Student: The target is glutathione S-transferase: MKLIGPWFSGYTRRVGITLKLLGIPFEHLPYHAYEQQDLIRPYSPMVKVPALALDDGTILYDSAAIIDYLHEEVGAERALLAPSGLNRRDALQFIGIASAIYGKLSDMYDESIRPPEHQIATIVASLREQALAGFQMLESRAGNGWLVGDALSQADVMVVITWQSASLAFMPDVVHPAAFPKLARLAARAMEIDAFSSTLPFKG

The starting minibinder is: MKIVIFTITAEDLGGLTKGEVLMLVLHAVVKFVKNVEVSKDKTTTGREVPDETAEEVVKLIREAAKNEGFEGFYSIKVKDAN

Here is the predicted structure of the unmutated complex.
Amino acid sequence: MKLIGPWFSGYTRRVGITLKLLGIPFEHLPYHAYEQQDLIRPYSPMVKVPALALDDGTILYDSAAIIDYLHEEVGAERALLAPSGLNRRDALQFIGIASAIYGKLSDMYDESIRPPEHQIATIVASLREQALAGFQMLESRAGNGWLVGDALSQADVMVVITWQSASLAFMPDVVHPAAFPKLARLAARAMEIDAFSSTLPFKG
Amino acid sequence: MKIVIFTITAEDLGGLTKGEVLMLVLHAVVKFVKNVEVSKDKTTTGREVPDETAEEVVKLIREAAKNEGFEGFYSIKVKDAN
Repeated sequence: MKLIGPWFSGYTRRVGITLKLLGIPFEHLPYHAYEQQDLIRPYSPMVKVPALALDDGTILYDSAAIIDYLHEEVGAERALLAPSGLNRRDALQFIGIASAIYGKLSDMYDESIRPPEHQIATIVASLREQALAGFQMLESRAGNGWLVGDALSQADVMVVITWQSASLAFMPDVVHPAAFPKLARLAARAMEIDAFSSTLPFKG
Repeated sequence: MKIVIFTITAEDLGGLTKGEVLMLVLHAVVKFVKNVEVSKDKTTTGREVPDETAEEVVKLIREAAKNEGFEGFYSIKVKDAN
């Protein structure tokens, strides 16, 4: 398998963490969508990351669909998402909230790379406020352990990725451990696991 | 260019985990967090930074260690990048 995309892409990192947690070997092709488009196009004509190239030449797109495929491959017992019930519903709610926040962060990044004279400060301010509200929702729902049940799940994967992207890059002035102690504790717990600590989103 | 290498030299003493220390260090140097690597078997941060940036990074890590209570449980090495 080949995973195409950089760890800076939170959705690529989501797939990379999942592959590592499931013990699935892969080659990482860390091509950046803004600077290395010609390297991505053979795998992803839309220059969208992640892409997962299977050994049979099939190429899968969209992080959620890729994760669904990987869960089916390992079976329900090894999958990082409950197959049914309240644990599944609650995990999908954490994933949904975290993904919505990550979308706000991604829109802020896209604005930040525009020429300064073309950046719209009120758009960035709205995105920051909306992302901050999303983090408040996550913090109010977090406990002292893994987010859903007593086991690591896709909820933890997406929330930690989103937290680290905001607190270490996009919004460190307002998204930080003092403001969100439960999310900070969750990320610290996740950092004990190689899948999270080896995929930090800071590659030049 | 310099490389700043932070290494945890002790097991958990005083209640902090390696994950907690790593996140505290990363937050302390958030302005310089680009190109961070963490080894599987060791806790290390470090990427190429300008010389004046290396001094500020070391200062920020030392301040975080003092404020958060992990003084004496790490080492910092500063090397010339090749």

All structures and binding outcomes here are computed predictions, with no experiments behind them.

What happens with binder edits T17Y and G19L?

Tutor: Loop residue T17 hydrogen-bonds to target E192, as does the backbone of G19 in helix 1. The pair is predicted to weaken binding sharply. No reliable pose emerges. Added bulk may crowd E192, though neither edit is tested alone.

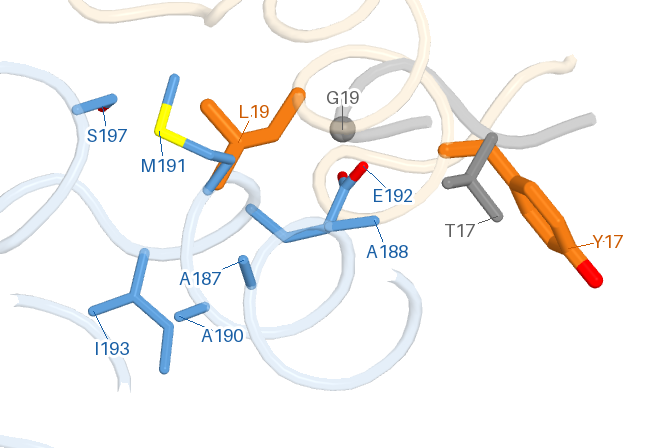
T17Y and G19L overlaid on the parent pose near target E192, with old side chains gray, new ones orange and target residues blue. Throughout, dashed lines are the polar contacts of just the one model drawn; only those that persist from model to model count as bonds in the text.

Student: What about L22M and M23L in helix 1?

Tutor: Both original residues rest against target M191, and M23 also meets target A188. Predicted binding falls steeply, and the placement becomes uncertain. Both positions stay hydrophobic, so side-chain shape probably matters.

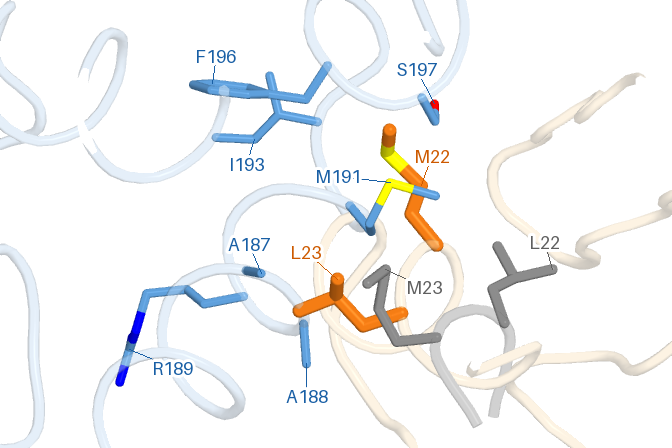
L22M and M23L overlaid on the parent pose near target A188 and M191.

Student: And T17K with V38L?

Tutor: T17 bonds to target E192, while V38 in strand 2 touches target S197. This candidate is predicted to bind far more weakly. Without a trustworthy pose, a lost hydrogen bond or crowding by leucine are only guesses.

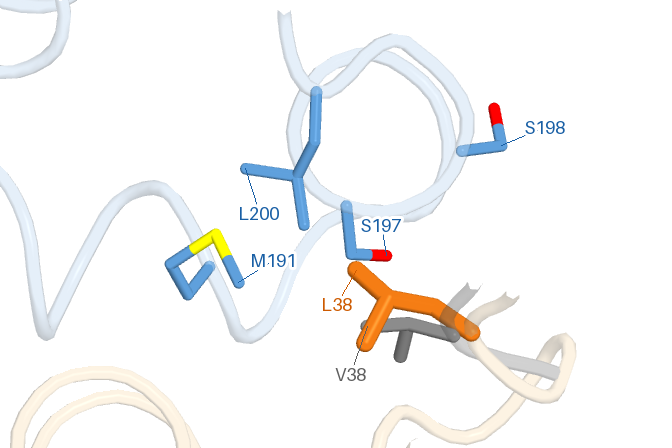
V38L overlaid on the parent pose near target S197 and L200.

Student: What does T53N do?

Tutor: T53, in helix 2, has no lasting target contact. The edit is predicted to strengthen binding greatly and enters the parent sequence. N53 makes no stable contact either, and binder T17 loses its bond to target E192, so the contacts do not explain the gain.

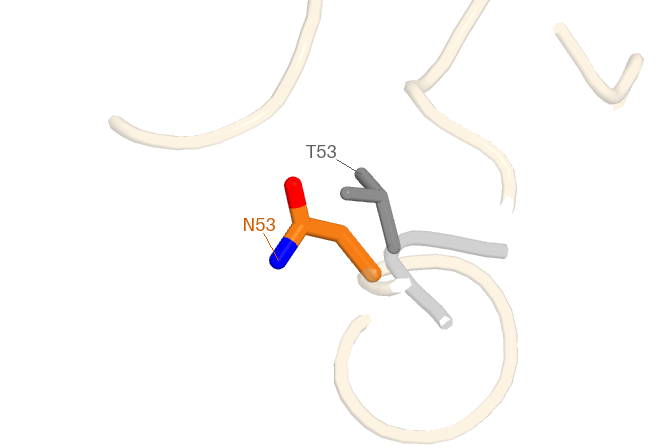
T53N, with no target residue near enough to draw.

Student: How about V30A?

Tutor: V30, in helix 1, leans on target L168. Predicted binding strengthens, and the edit is kept. Alanine still reaches L168, while binder L26 gains contact with target L200 and F202. The smaller side chain may let the helix settle against this hydrophobic patch.

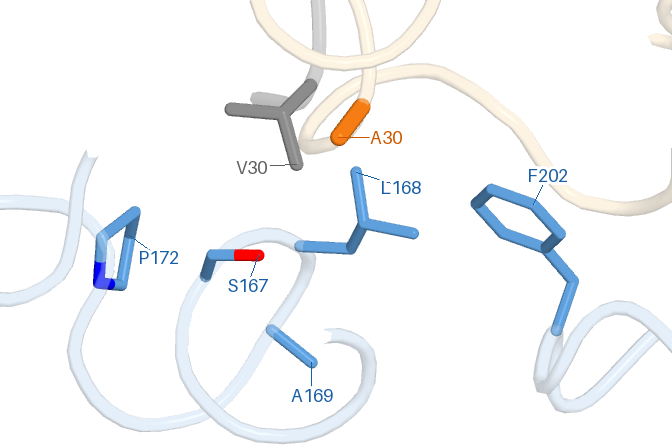
V30A beside target L168 and F202.

Student: And K42H?

Tutor: Loop residue K42 lies against target E192 and S197. Histidine is predicted to weaken binding greatly. It hydrogen-bonds to target S197 and the backbone of M191 and E192, but helix 1 contacts shift, with binder L26 leaving target L200 and F202, and binder H27 leaving target W163. That lost packing may outweigh the new bonds.

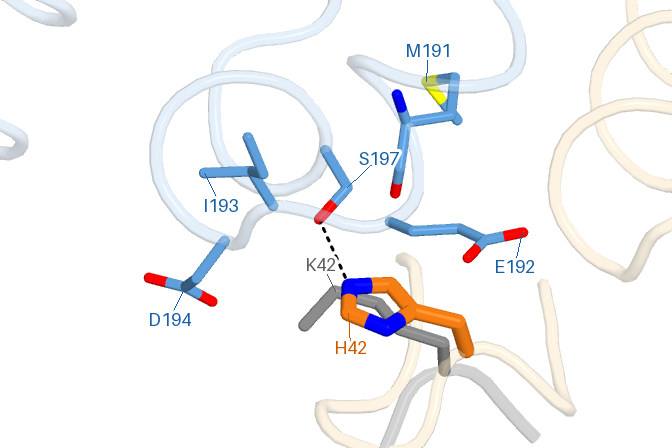
K42H beside target M191, E192 and S197.

Student: What comes of M23E with H27R?

Tutor: In helix 1, M23 touches target M191, and H27 sits against target W163, S167, L168 and P177. Modelled binding is much weaker, with no dependable pose. Placing two charges against a largely nonpolar surface may be costly.

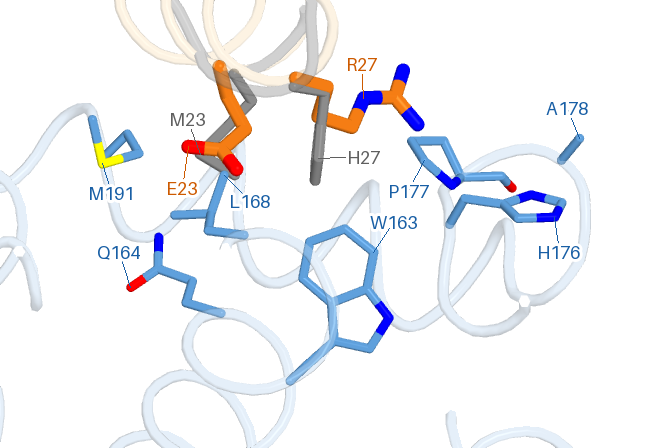
M23E and H27R overlaid on the parent pose near target W163, L168 and M191.

Student: And E20D with L26I?

Tutor: E20 contacts target A188, and L26 contacts target L200 and F202. These edits are predicted to weaken binding severely, leaving the pose unresolved. Aspartate has less reach and isoleucine branches nearer the backbone, so either might disturb the fit of helix 1.

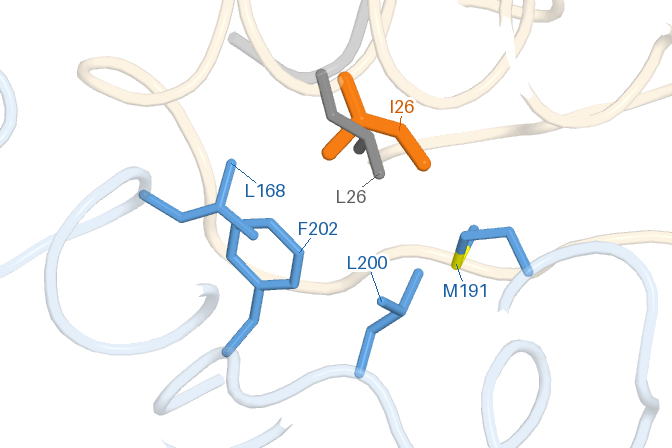
L26I overlaid on the parent pose near target L200 and F202.

Student: What about K34I and R47F?

Tutor: K34, in strand 2, shares a backbone hydrogen bond with target G204, while R47 in strand 3 has no persistent target contact. The pair is predicted to strengthen binding, and both join the parent sequence. I34 keeps the bond and adds packing against G204, binder A30 reaches target F202, and F47 finds no stable target partner. The extra packing may help, but neither edit can take sole credit.

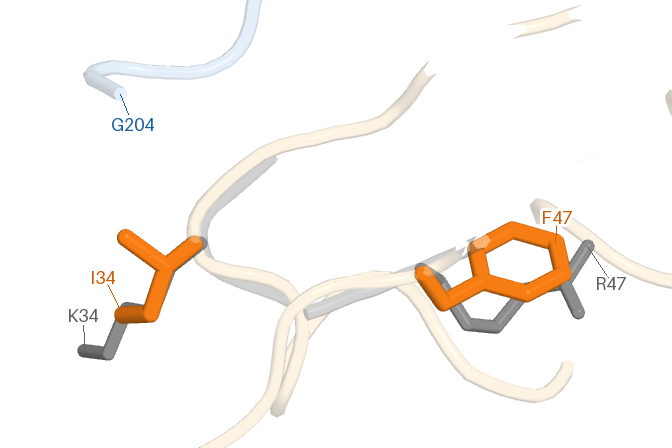
K34I and R47F, with target G204.

Student: How do H27L and N35Y fare?

Tutor: H27 meets target W163, S167, L168 and P177, and N35 in strand 2 touches target G204. Predicted binding is about the same, so the parent sequence stays. L27 keeps those partners except W163, and Y35 still meets G204, suggesting that neither original side chain is essential.

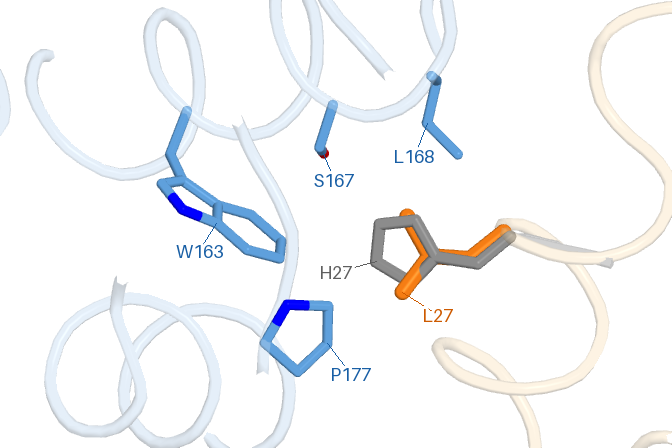
H27L among target W163, S167, L168 and P177.

Student: And K18D with V33A?

Tutor: K18, in helix 1, bonds through its backbone to target E192, and loop residue V33 touches target F202. The candidate is predicted to bind more weakly. D18 only grazes E192, while A33 still meets F202. Repulsion between the acidic residues could contribute, as could alanine's smaller surface.

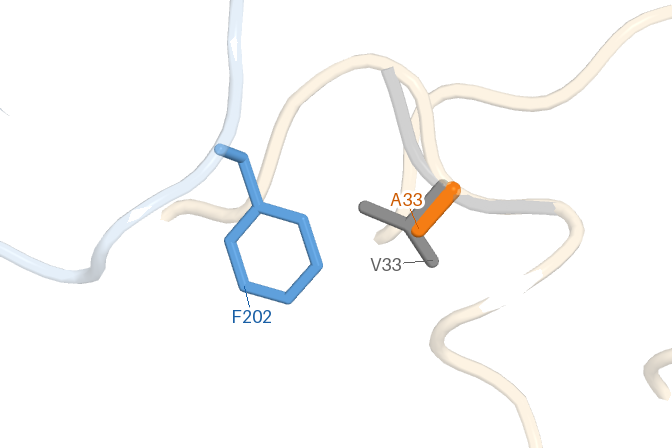
V33A beside target F202.

Student: What does A30D do?

Tutor: A30 nestles against target L168 and F202. The edit is predicted to weaken binding. Aspartate keeps L168 but loses F202. Since alanine also outperforms valine, this spot seems to prefer something both small and nonpolar.

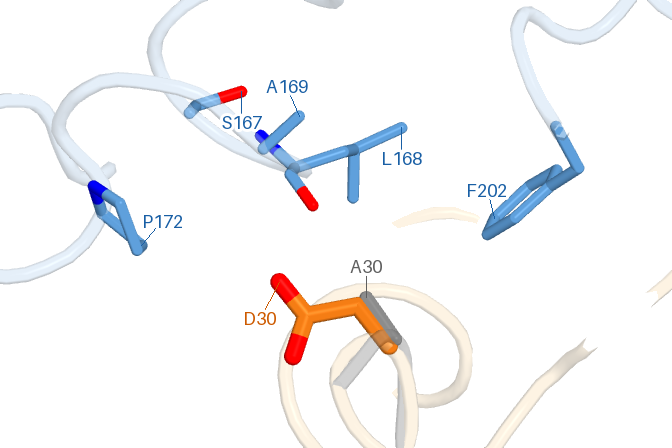
A30D beside target L168 and F202.

Student: How about I34Y?

Tutor: I34 rests against target G204 and bonds to its backbone. Modelled binding holds level, and isoleucine stays. Tyrosine preserves both interactions, probably because a backbone bond can accommodate different side chains. Elsewhere, binder K42 gains a salt bridge to target D194, while binder H27 trades packing against target L168 and P177 for a bond to P172.

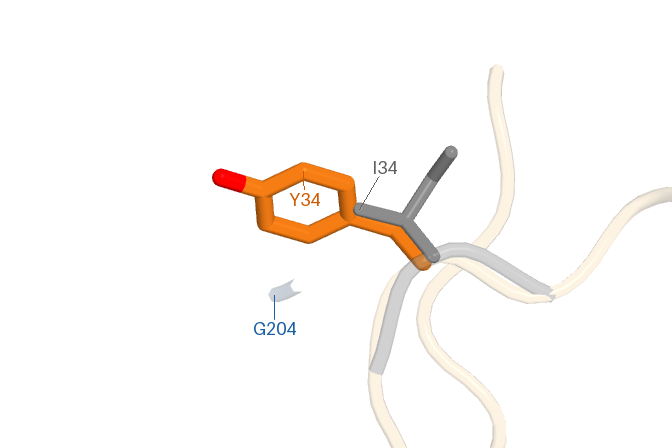
I34Y beside target G204.

Student: And H27R alone?

Tutor: H27 lies against target W163, S167, L168 and P177. Predicted binding is essentially unchanged, so the edit is not kept. Arginine loses W163 but hydrogen-bonds to target S167 and the backbone of S167, P172 and V175. These polar partners may offset the cost of bringing in its charge.

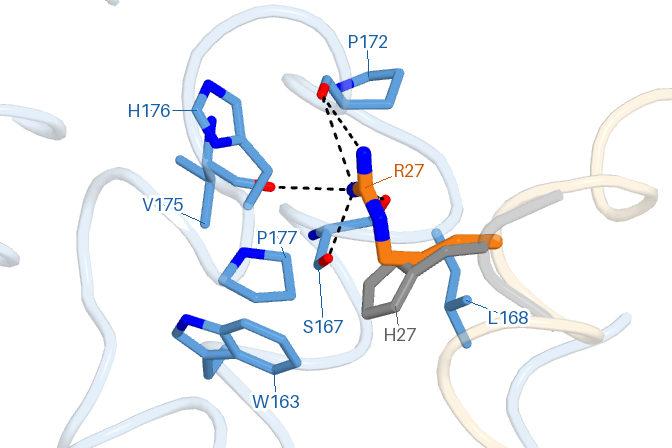
H27R near target S167, P172 and V175.

Student: What about M23E with I34L?

Tutor: M23 touches target W163 and M191, and I34 meets target G204. Binding is predicted to stay similar, and the parent sequence stands. E23 hydrogen-bonds to target W163 and Q164 while touching A187, A188 and M191, and L34 keeps only the backbone bond. Glutamate thus seems tolerable when it finds polar partners. Its earlier result with H27R may reflect that combination or the different parent sequence.

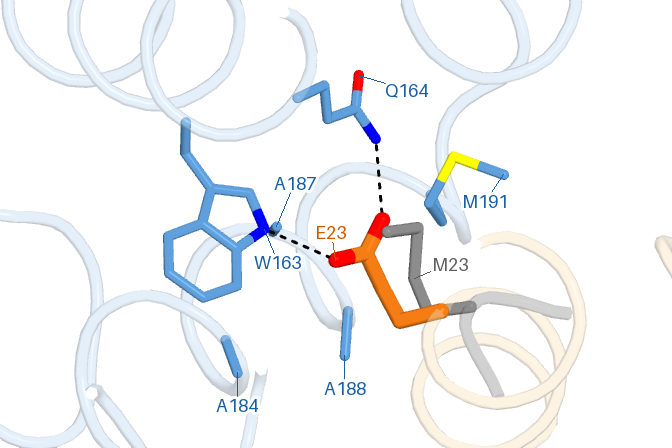
M23E near target W163, Q164 and M191.

Student: And K42Q?

Tutor: K42 contacts target E192 and S197. The edit makes little difference to predicted binding, so lysine remains. Glutamine touches E192 and hydrogen-bonds to S197. Binder H27 changes partners, but binder L26 keeps its packing, so a flexible side chain may fit here better than histidine's ring.

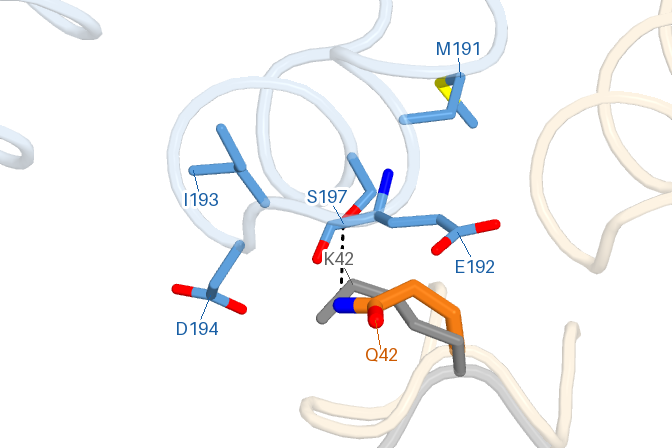
K42Q beside target E192 and S197.

Student: Which candidate is best overall?

Tutor: The one carrying V30A, K34I, R47F and T53N, which is predicted to bind far more strongly than the start: MKIVIFTITAEDLGGLTKGEVLMLVLHAVAKFVINVEVSKDKTTTGFEVPDENAEEVVKLIREAAKNEGFEGFYSIKVKDAN

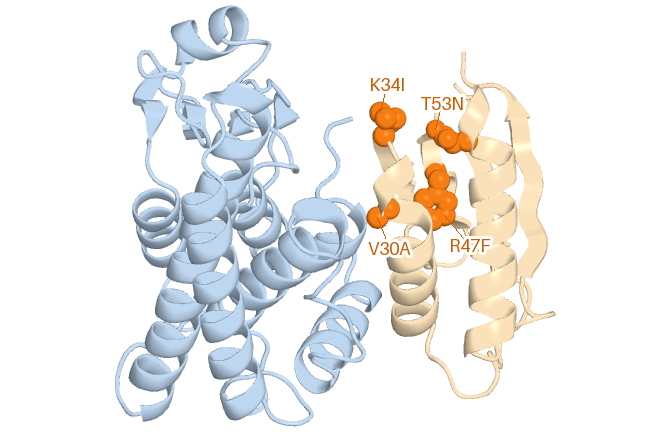
The final complex, with the target pale blue, the binder pale orange and side chains that differ from the start as orange spheres.

Student: What does this target want from a binder?

Tutor: The predictions favor a helix with closely fitting nonpolar side chains: binder L22 and M23 against target M191, binder L26 against target L200 and F202, and a small alanine at 30 against target L168 and F202. Backbone hydrogen bonds flank this patch, from binder K18 and G19 to target E192 and from binder position 34 to target G204. Binder valines 33, 36 and 38 extend the packing across target F202, L200 and S197.

On the binder, position 27 accepts histidine, leucine or arginine, 34 accepts isoleucine, leucine or tyrosine, and 42 suits flexible lysine or glutamine. The predictions disfavor aspartate at 30 and histidine at 42. Paired edits also suggest caution with added bulk or negative charge near target E192, and with reshaping binder residues 22, 23 and 26. Extra hydrogen bonds are not expected to help if they cost hydrophobic packing.